The binder covers a patch of helices, strands and loops on 2-phospho-L-lactate guanylyltransferase from Methanopyri, where exposed phenylalanines and leucines lie among charged side chains. It is a 93-residue minibinder that meets this surface mainly through its fourth and fifth helices.

Target sequence: MRFVVPFADRGDRKTRLSSCMDEETRERFALAMLRHVVRVLSKFGEVEVVTPDSSLSVPGTKVRRSDASLDELPLPDGEFGLVMSDLPLLSEEDVERALEGLKDADVVLCPSRRGGTSGVFVRKGVRFRPTFGGVSFPRNLRRAEKQGVEVAVVKSLGFFADVDEPEDLLDAALLGRREVAKIARSVVEV

Starting binder: SEAEKRYTPEEKKERERLMDKIARFLRERDEELYREFERMRARGEGYSVEGAFNYYDIDAKAVKKGIDVDEFEKVKPEVVKLALKVERRIALQ

Modelled complex:
Amino acid sequence: MRFVVPFADRGDRKTRLSSCMDEETRERFALAMLRHVVRVLSKFGEVEVVTPDSSLSVPGTKVRRSDASLDELPLPDGEFGLVMSDLPLLSEEDVERALEGLKDADVVLCPSRRGGTSGVFVRKGVRFRPTFGGVSFPRNLRRAEKQGVEVAVVKSLGFFADVDEPEDLLDAALLGRREVAKIARSVVEV
Amino acid sequence: SEAEKRYTPEEKKERERLMDKIARFLRERDEELYREFERMRARGEGYSVEGAFNYYDIDAKAVKKGIDVDEFEKVKPEVVKLALKVERRIALQ
Repeated sequence: MRFVVPFADRGDRKTRLSSCMDEETRERFALAMLRHVVRVLSKFGEVEVVTPDSSLSVPGTKVRRSDASLDELPLPDGEFGLVMSDLPLLSEEDVERALEGLKDADVVLCPSRRGGTSGVFVRKGVRFRPTFGGVSFPRNLRRAEKQGVEVAVVKSLGFFADVDEPEDLLDAALLGRREVAKIARSVVEV
Repeated sequence: SEAEKRYTPEEKKERERLMDKIARFLRERDEELYREFERMRARGEGYSVEGAFNYYDIDAKAVKKGIDVDEFEKVKPEVVKLALKVERRIALQ
């Protein structure tokens, strides 16, 4: 299985957290979440981080520099999983469920907070390009329907609970692990 | 249900407001999906995080029927967020 994890440039990371995190803390937190997602995905296959940041290095991954928008990311030709980096609660079980979904579907979609999409899994031989931003989950469902491909929806807290706004930090603080939880707890009034 | 008992009266009112929005949307567009949603609602599935996720099963069916769900897709995640808020409160006790 090949995974693509998009990751923002330095200075553009988690800017909606600026009311509760300074830039240095936002950088540390975004990287902590990325490392968590990479750790989980690496149990199931090779992970490629796609980012405009030419200086980024993430142990155990290939880092591809790209200025492409989320909608225009370079995607593998074969079977792949596109997974967001801001999923501090992502678990191995969540990924297993998404991969199991590909046994009976051409595309697996994972809904996230605020009507978004945090996971997109595409079966070998299927051509599908997801869209992002705003209320993307129903748009991705429509794209799949227009192509006549079979879609499965995999719902889990790990895919749902992306962290983008201050209220989201409580999930990471209470339910997260390691550095992600430590940073979130240092900011949430504990 | 046990999950329902964990909600404050204000939270129950908010949940019912969210459920009513989904129910009205579906009833106006597709009676079969409306009835499916109401059966799930009657079972109390929206009170737990896992149960609230089951409401996403309707999305793929609605899209396949050509129903535009963009305006109301924001409502289903709010049911999940409310359930998660309640579950987190219990975990803190």

All structures and outcomes here are computed, with binding judged from models of the complex and never measured. Each candidate makes replacements in the parent, the best design so far. Residues mentioned with numbers above 100 belong to the target, and the rest to the binder.

## Candidate 1

How does the A60S+D70I+K74G variant bind compared with the starting design?

Prediction: It binds far more weakly.

On the parent's helix 5, D70 forms a salt bridge with target R142 and K74 rests against V135, while A60 on helix 4 only grazes L141. The variant cannot be placed reliably on the target. Losing the bridge and putting flexible glycine into a helix could both hurt, but their effects cannot be separated. The starting design remains the parent.

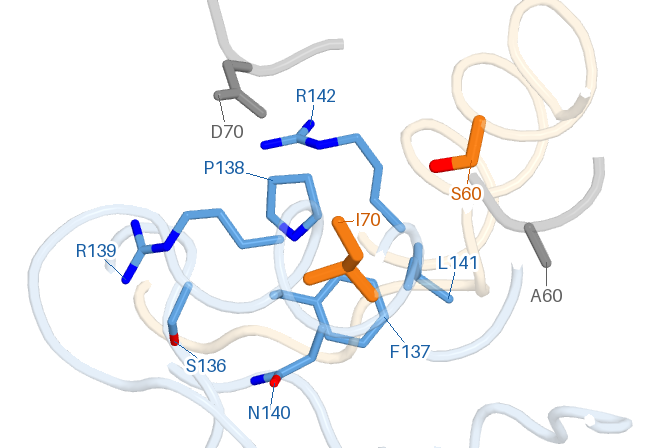
D70I and A60S overlaid on the parent's pose near target L141 and R142, with old side chains gray, new ones orange and target residues blue. Here and below, any dashes link polar atoms that lie close in one sampled model; the text follows the consensus of the predictions, so the two can differ.

## Candidate 2

Does E73T+A91L improve or worsen binding?

Prediction: It improves binding.

Both positions lie on helix 5. Threonine keeps the contact that E73 makes with target P138, and L91 reaches target L175, where alanine has no steady partner. That added hydrophobic contact plausibly helps, although neither replacement is tested alone. Elsewhere, D59 eases away from target F137, and K81 leaves both F160 and the like-charged R114. This candidate becomes the parent.

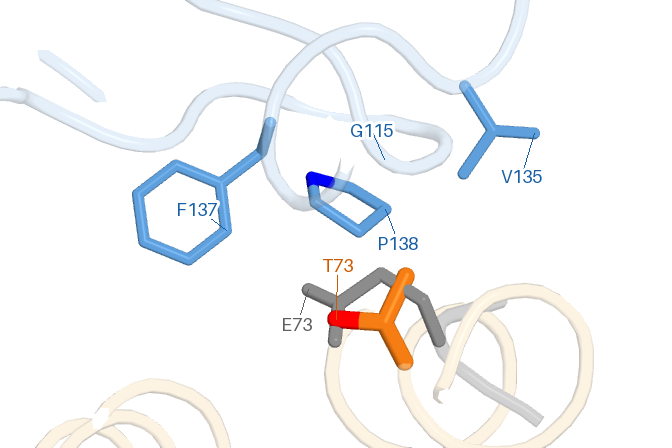
E73T beside target V135, F137 and P138.

## Candidate 3

What is the verdict on N54D+D57T?

Prediction: Unfavourable, with much weaker binding.

On helix 4, the salt bridge to target K155 moves from position 57 to 54, leaving T57 in only glancing contact. V63 gains target E145, while P77 loses F160. A bridge from the neighbouring helical turn seems a poor substitute, perhaps because it holds the helix differently. Neither replacement is kept.

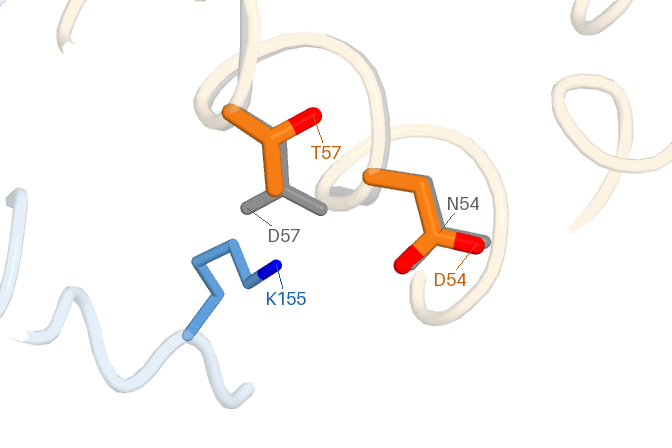
D57T and N54D around target K155.

## Candidate 4

Would Y56F+P77L disrupt binding?

Prediction: No, binding looks about the same.

F56 on helix 4 touches target P111, F137 and K155 just as tyrosine does, suggesting that the ring matters more than its hydroxyl. On helix 5, L77 adds target R113 and G115 to proline's contacts with R114 and F160. Elsewhere, K64 gains a salt bridge to target E150, but L84 loses L157 and R88 approaches the like-charged R113. Gains and losses may cancel, and the parent stays.

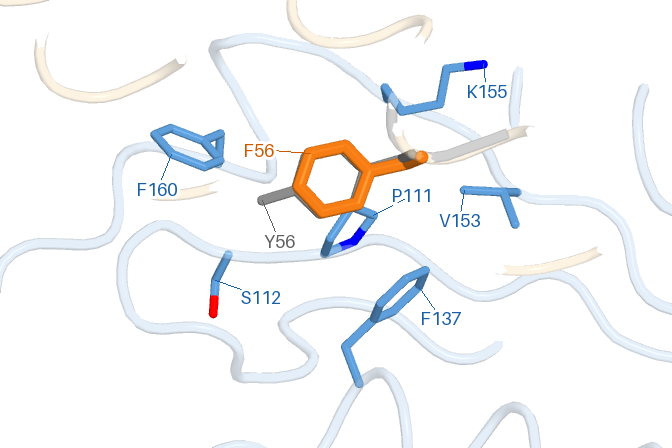
Y56F among target P111, F137 and K155.

## Candidate 5

Would Y56Q+D59L+V63W count as affinity maturation?

Prediction: No, it erodes affinity severely.

These helix 4 replacements remove the ring lying against target P111, F137 and K155, remove a charge near F137, and add bulk where valine meets L141 and R142. No dependable arrangement of the complex emerges. Lost aromatic packing and crowding are both possible causes, and the candidate is dropped.

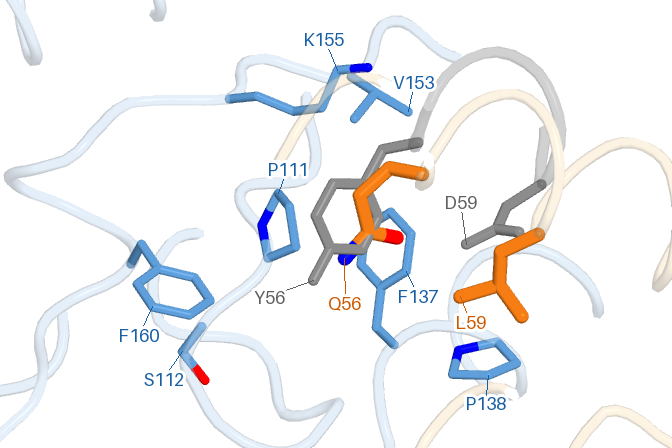
Y56Q and D59L with target P111, F137 and K155.

## Candidate 6

Would the V80W variant bind better or worse than the parent?

Prediction: Much worse.

V80, midway along helix 5, sits against target F160. Tryptophan also reaches R113, L157 and A161, and some new contacts appear elsewhere, yet Y56 loses target K155 and P77 loses F160. The large ring probably displaces its neighbours, so touching more of the target need not mean fitting it better. Valine stays.

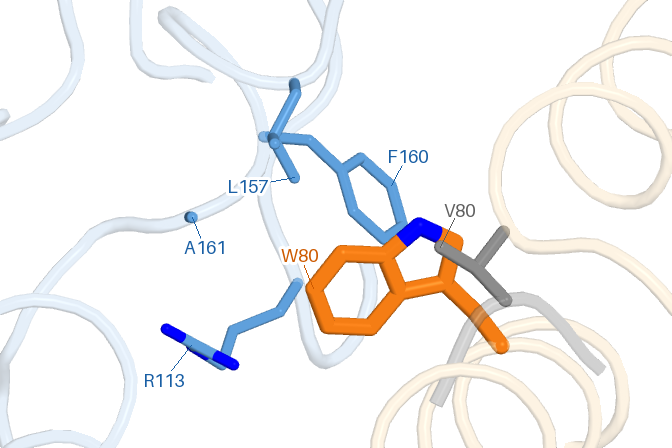
V80W against target R113, L157, F160 and A161.

## Candidate 7

How does binding by the F53Q variant compare with the parent's?

Prediction: It is far weaker.

F53 on helix 4 lies across target K155, S156, L157 and F160. Glutamine keeps K155 and S156 but loses the hydrophobic partners. Because this replacement comes alone, it points to a need for nonpolar surface here, which an amide supplies poorly. The parent is unchanged.

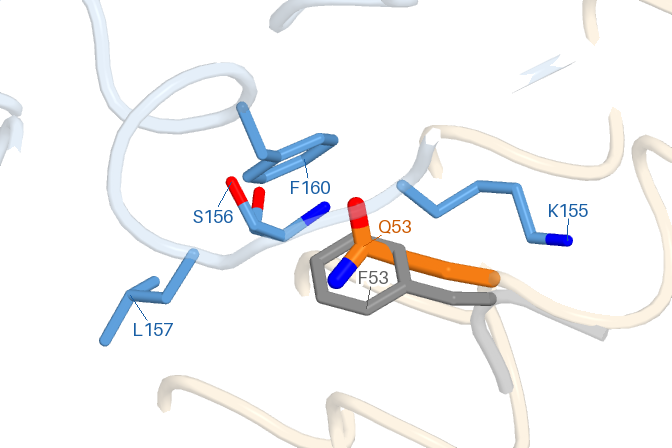
F53Q beside target K155, S156, L157 and F160.

## Candidate 8

Does N54F+V69E+K81L help or harm binding?

Prediction: It harms binding greatly.

In the parent, N54 on helix 4 skims target K155, loop residue V69 leans on P138, and K81 on helix 5 pairs with E167. The variant has no trustworthy modelled position. A charge may suit the nonpolar ring of P138 poorly, but the other replacements could contribute as well. None carries forward.

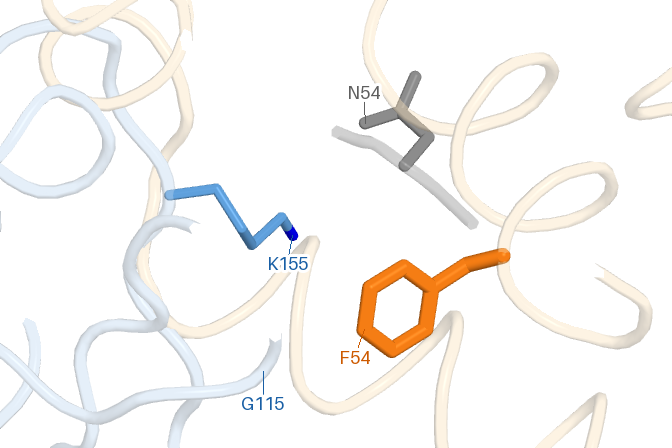
N54F superimposed on the parent's pose, with target G115 and K155.

## Candidate 9

What should we make of F53L?

Prediction: Favourable, as binding improves.

Leucine at this helix 4 position keeps target K155, S156 and F160. It gives up L157, which binder V49 now touches. Unlike glutamine, leucine preserves hydrophobic contact with F160, so the site appears to need a nonpolar side chain without requiring an aromatic one. F53L joins E73T+A91L in the parent.

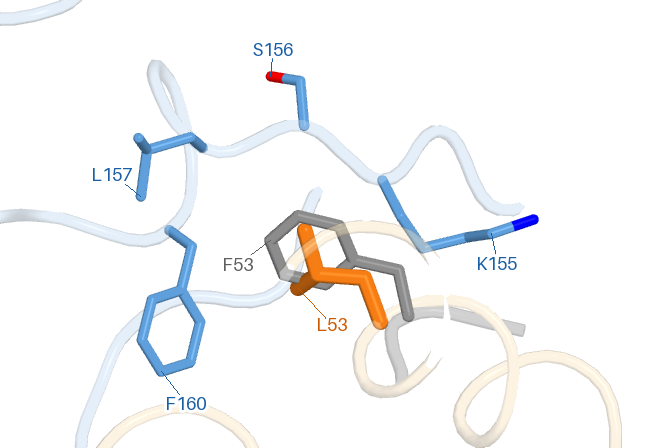
F53L beside target K155, S156, L157 and F160.

## Candidate 10

Would A60L+V63M+L84Y disturb binding?

Prediction: Yes, binding is badly disrupted.

Every side chain grows. On the parent's helix 4, A60 brushes target L141 and V153, and V63 meets L141 and R142. On helix 5, L84 contacts L157 and D171. Crowding is a reasonable guess, but without a credible model of the variant complex, no clash can be located. The parent stands.

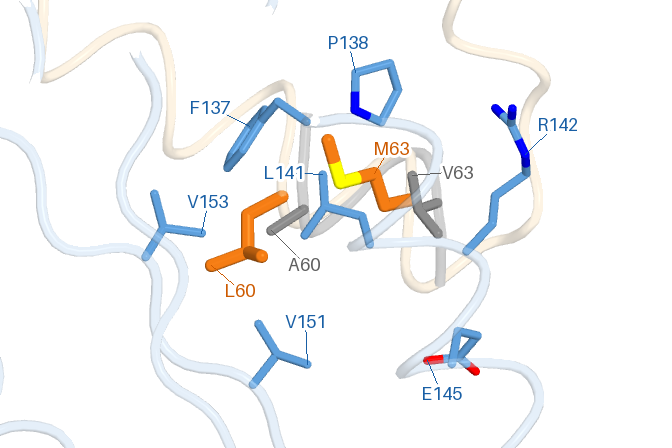
V63M and A60L overlaid on the parent's pose near target L141, R142 and V153.

## Candidate 11

Does E50D+D59S+L84S mature affinity?

Prediction: No, affinity falls sharply.

On helix 4, position 50 still has no steady target contact, and position 59 stays at the fringe of F137 and L141. The clearest change is on helix 5, where small, polar S84 loses target L157 and scarcely reaches D171. V69 also loses P138, and P77 loses F160. L84S is the likeliest cause, though it is not isolated, and all three are discarded.

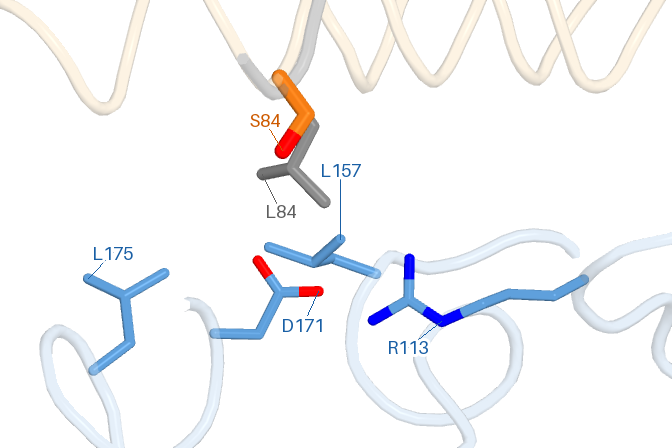
L84S near target L157, D171 and L175.

## Candidate 12

Would D59K+L91W bind better or worse than the parent?

Prediction: Far worse.

D59 on helix 4 lightly touches target F137 and L141, and L91 near the end of helix 5 rests on L175. The variant's placement is too uncertain for contacts to explain the result. Either the reversed charge or the bulky ring could be responsible, and neither is retained.

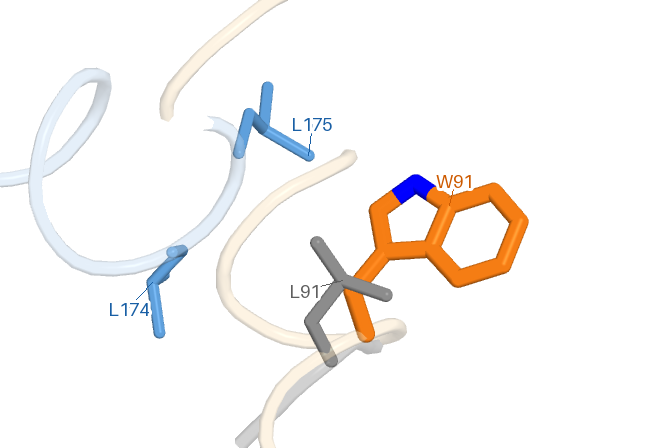
L91W laid onto the parent's pose beside target L174 and L175.

## Candidate 13

How does V49F+N54D+D68L bind relative to the parent?

Prediction: Much more weakly.

On helix 4, V49F enlarges the side chain touching target L157, and N54D adds an acid near K155. In the loop, D68L removes a salt bridge to R142. No convincing bound arrangement results. N54D also appears in candidate 3, but never alone, so its share is unknown. The parent remains.

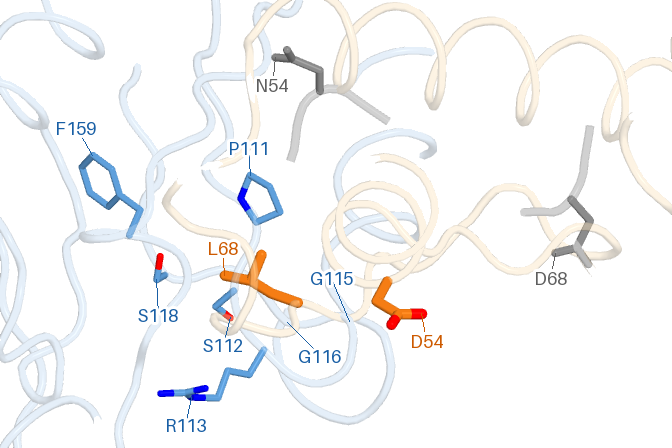
D68L and N54D superimposed on the parent's pose, with target P111, S112, R113 and F159.

## Candidate 14

Is binding improved or worsened by A60M+V63Y+P77R?

Prediction: It is worsened by a wide margin.

Larger side chains replace A60 and V63, which face target L141 from helix 4. On helix 5, arginine replaces a proline lying against R114 and F160. Crowding and repulsion between positive charges are plausible, but the model cannot settle where this variant sits. It is set aside.

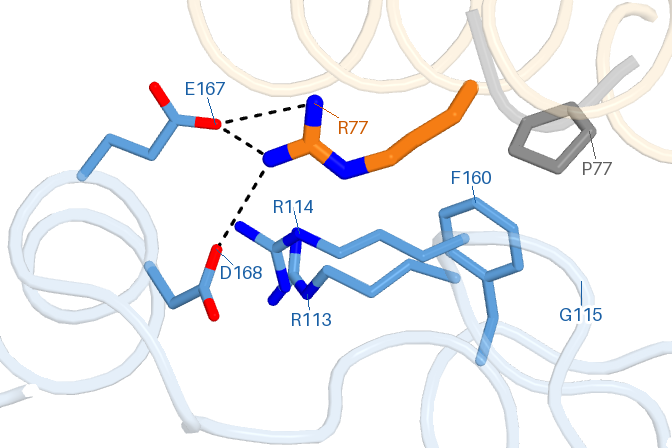
P77R with target R113, R114 and F160.

## Candidate 15

What is the verdict on K74I+P77A+K81E?

Prediction: Favourable, with tighter binding.

All three lie on helix 5. I74 keeps the contact with target V135 using a fully nonpolar side chain. A77 keeps F160 and releases R114, and alanine generally suits a helix better than proline. E81 trades lysine's salt bridge with target E167 for one with R113 and also touches F160, while K64 gains a bridge to E145. These gains apparently outweigh the like charges that come together, E81 near target D168 and R88 near R113. No single replacement can take the credit, and all three are kept.

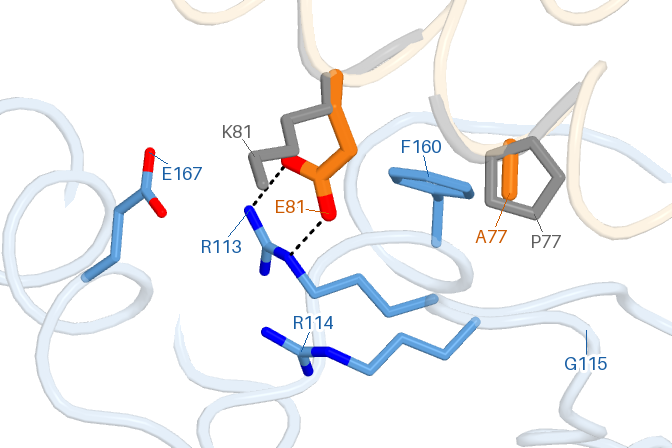
P77A and K81E among target R113, R114, F160 and E167.

## What the target asks of a binder

The best design is candidate 15, which carries F53L+E73T+K74I+P77A+K81E+A91L. It is predicted to bind far better than the starting design, with a confidently modelled interface.

Final binder: SEAEKRYTPEEKKERERLMDKIARFLRERDEELYREFERMRARGEGYSVEGALNYYDIDAKAVKKGIDVDEFTIVKAEVVELALKVERRILLQ

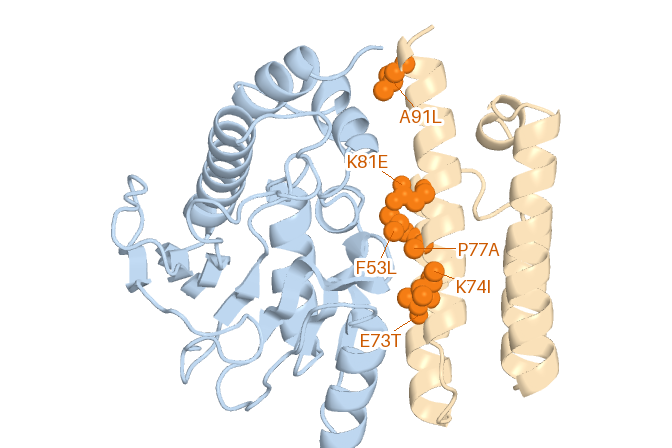
The whole final complex, with the target pale blue, the binder pale orange and side chains that differ from the start as orange spheres.

The predictions favour modestly sized nonpolar side chains around target L157 and F160, supplied by binder V49, L53, A77, V80 and L84. The clearest evidence comes from single replacements: leucine outdoes phenylalanine at 53, glutamine there fares badly, and valine is much preferred to tryptophan at 80. A ring at 56, either tyrosine or phenylalanine, appears to suit target P111 and F137. Further out, the favoured design sets V63 on target L141, V69 and T73 on P138, I74 on V135, and L91 and L92 on L175 and L174.

Around this packing, the predictions favour complementary charges: binder D57 with target K155, K64 with E145, D70 with R142, E81 with R113, and R88 with D171. They argue against glutamine at 53 and great bulk at 80. More tentatively, since these replacements come in groups, they also disfavour enlarging 60 and 63, putting serine or tyrosine at 84, and removing the acids at 57 and 70.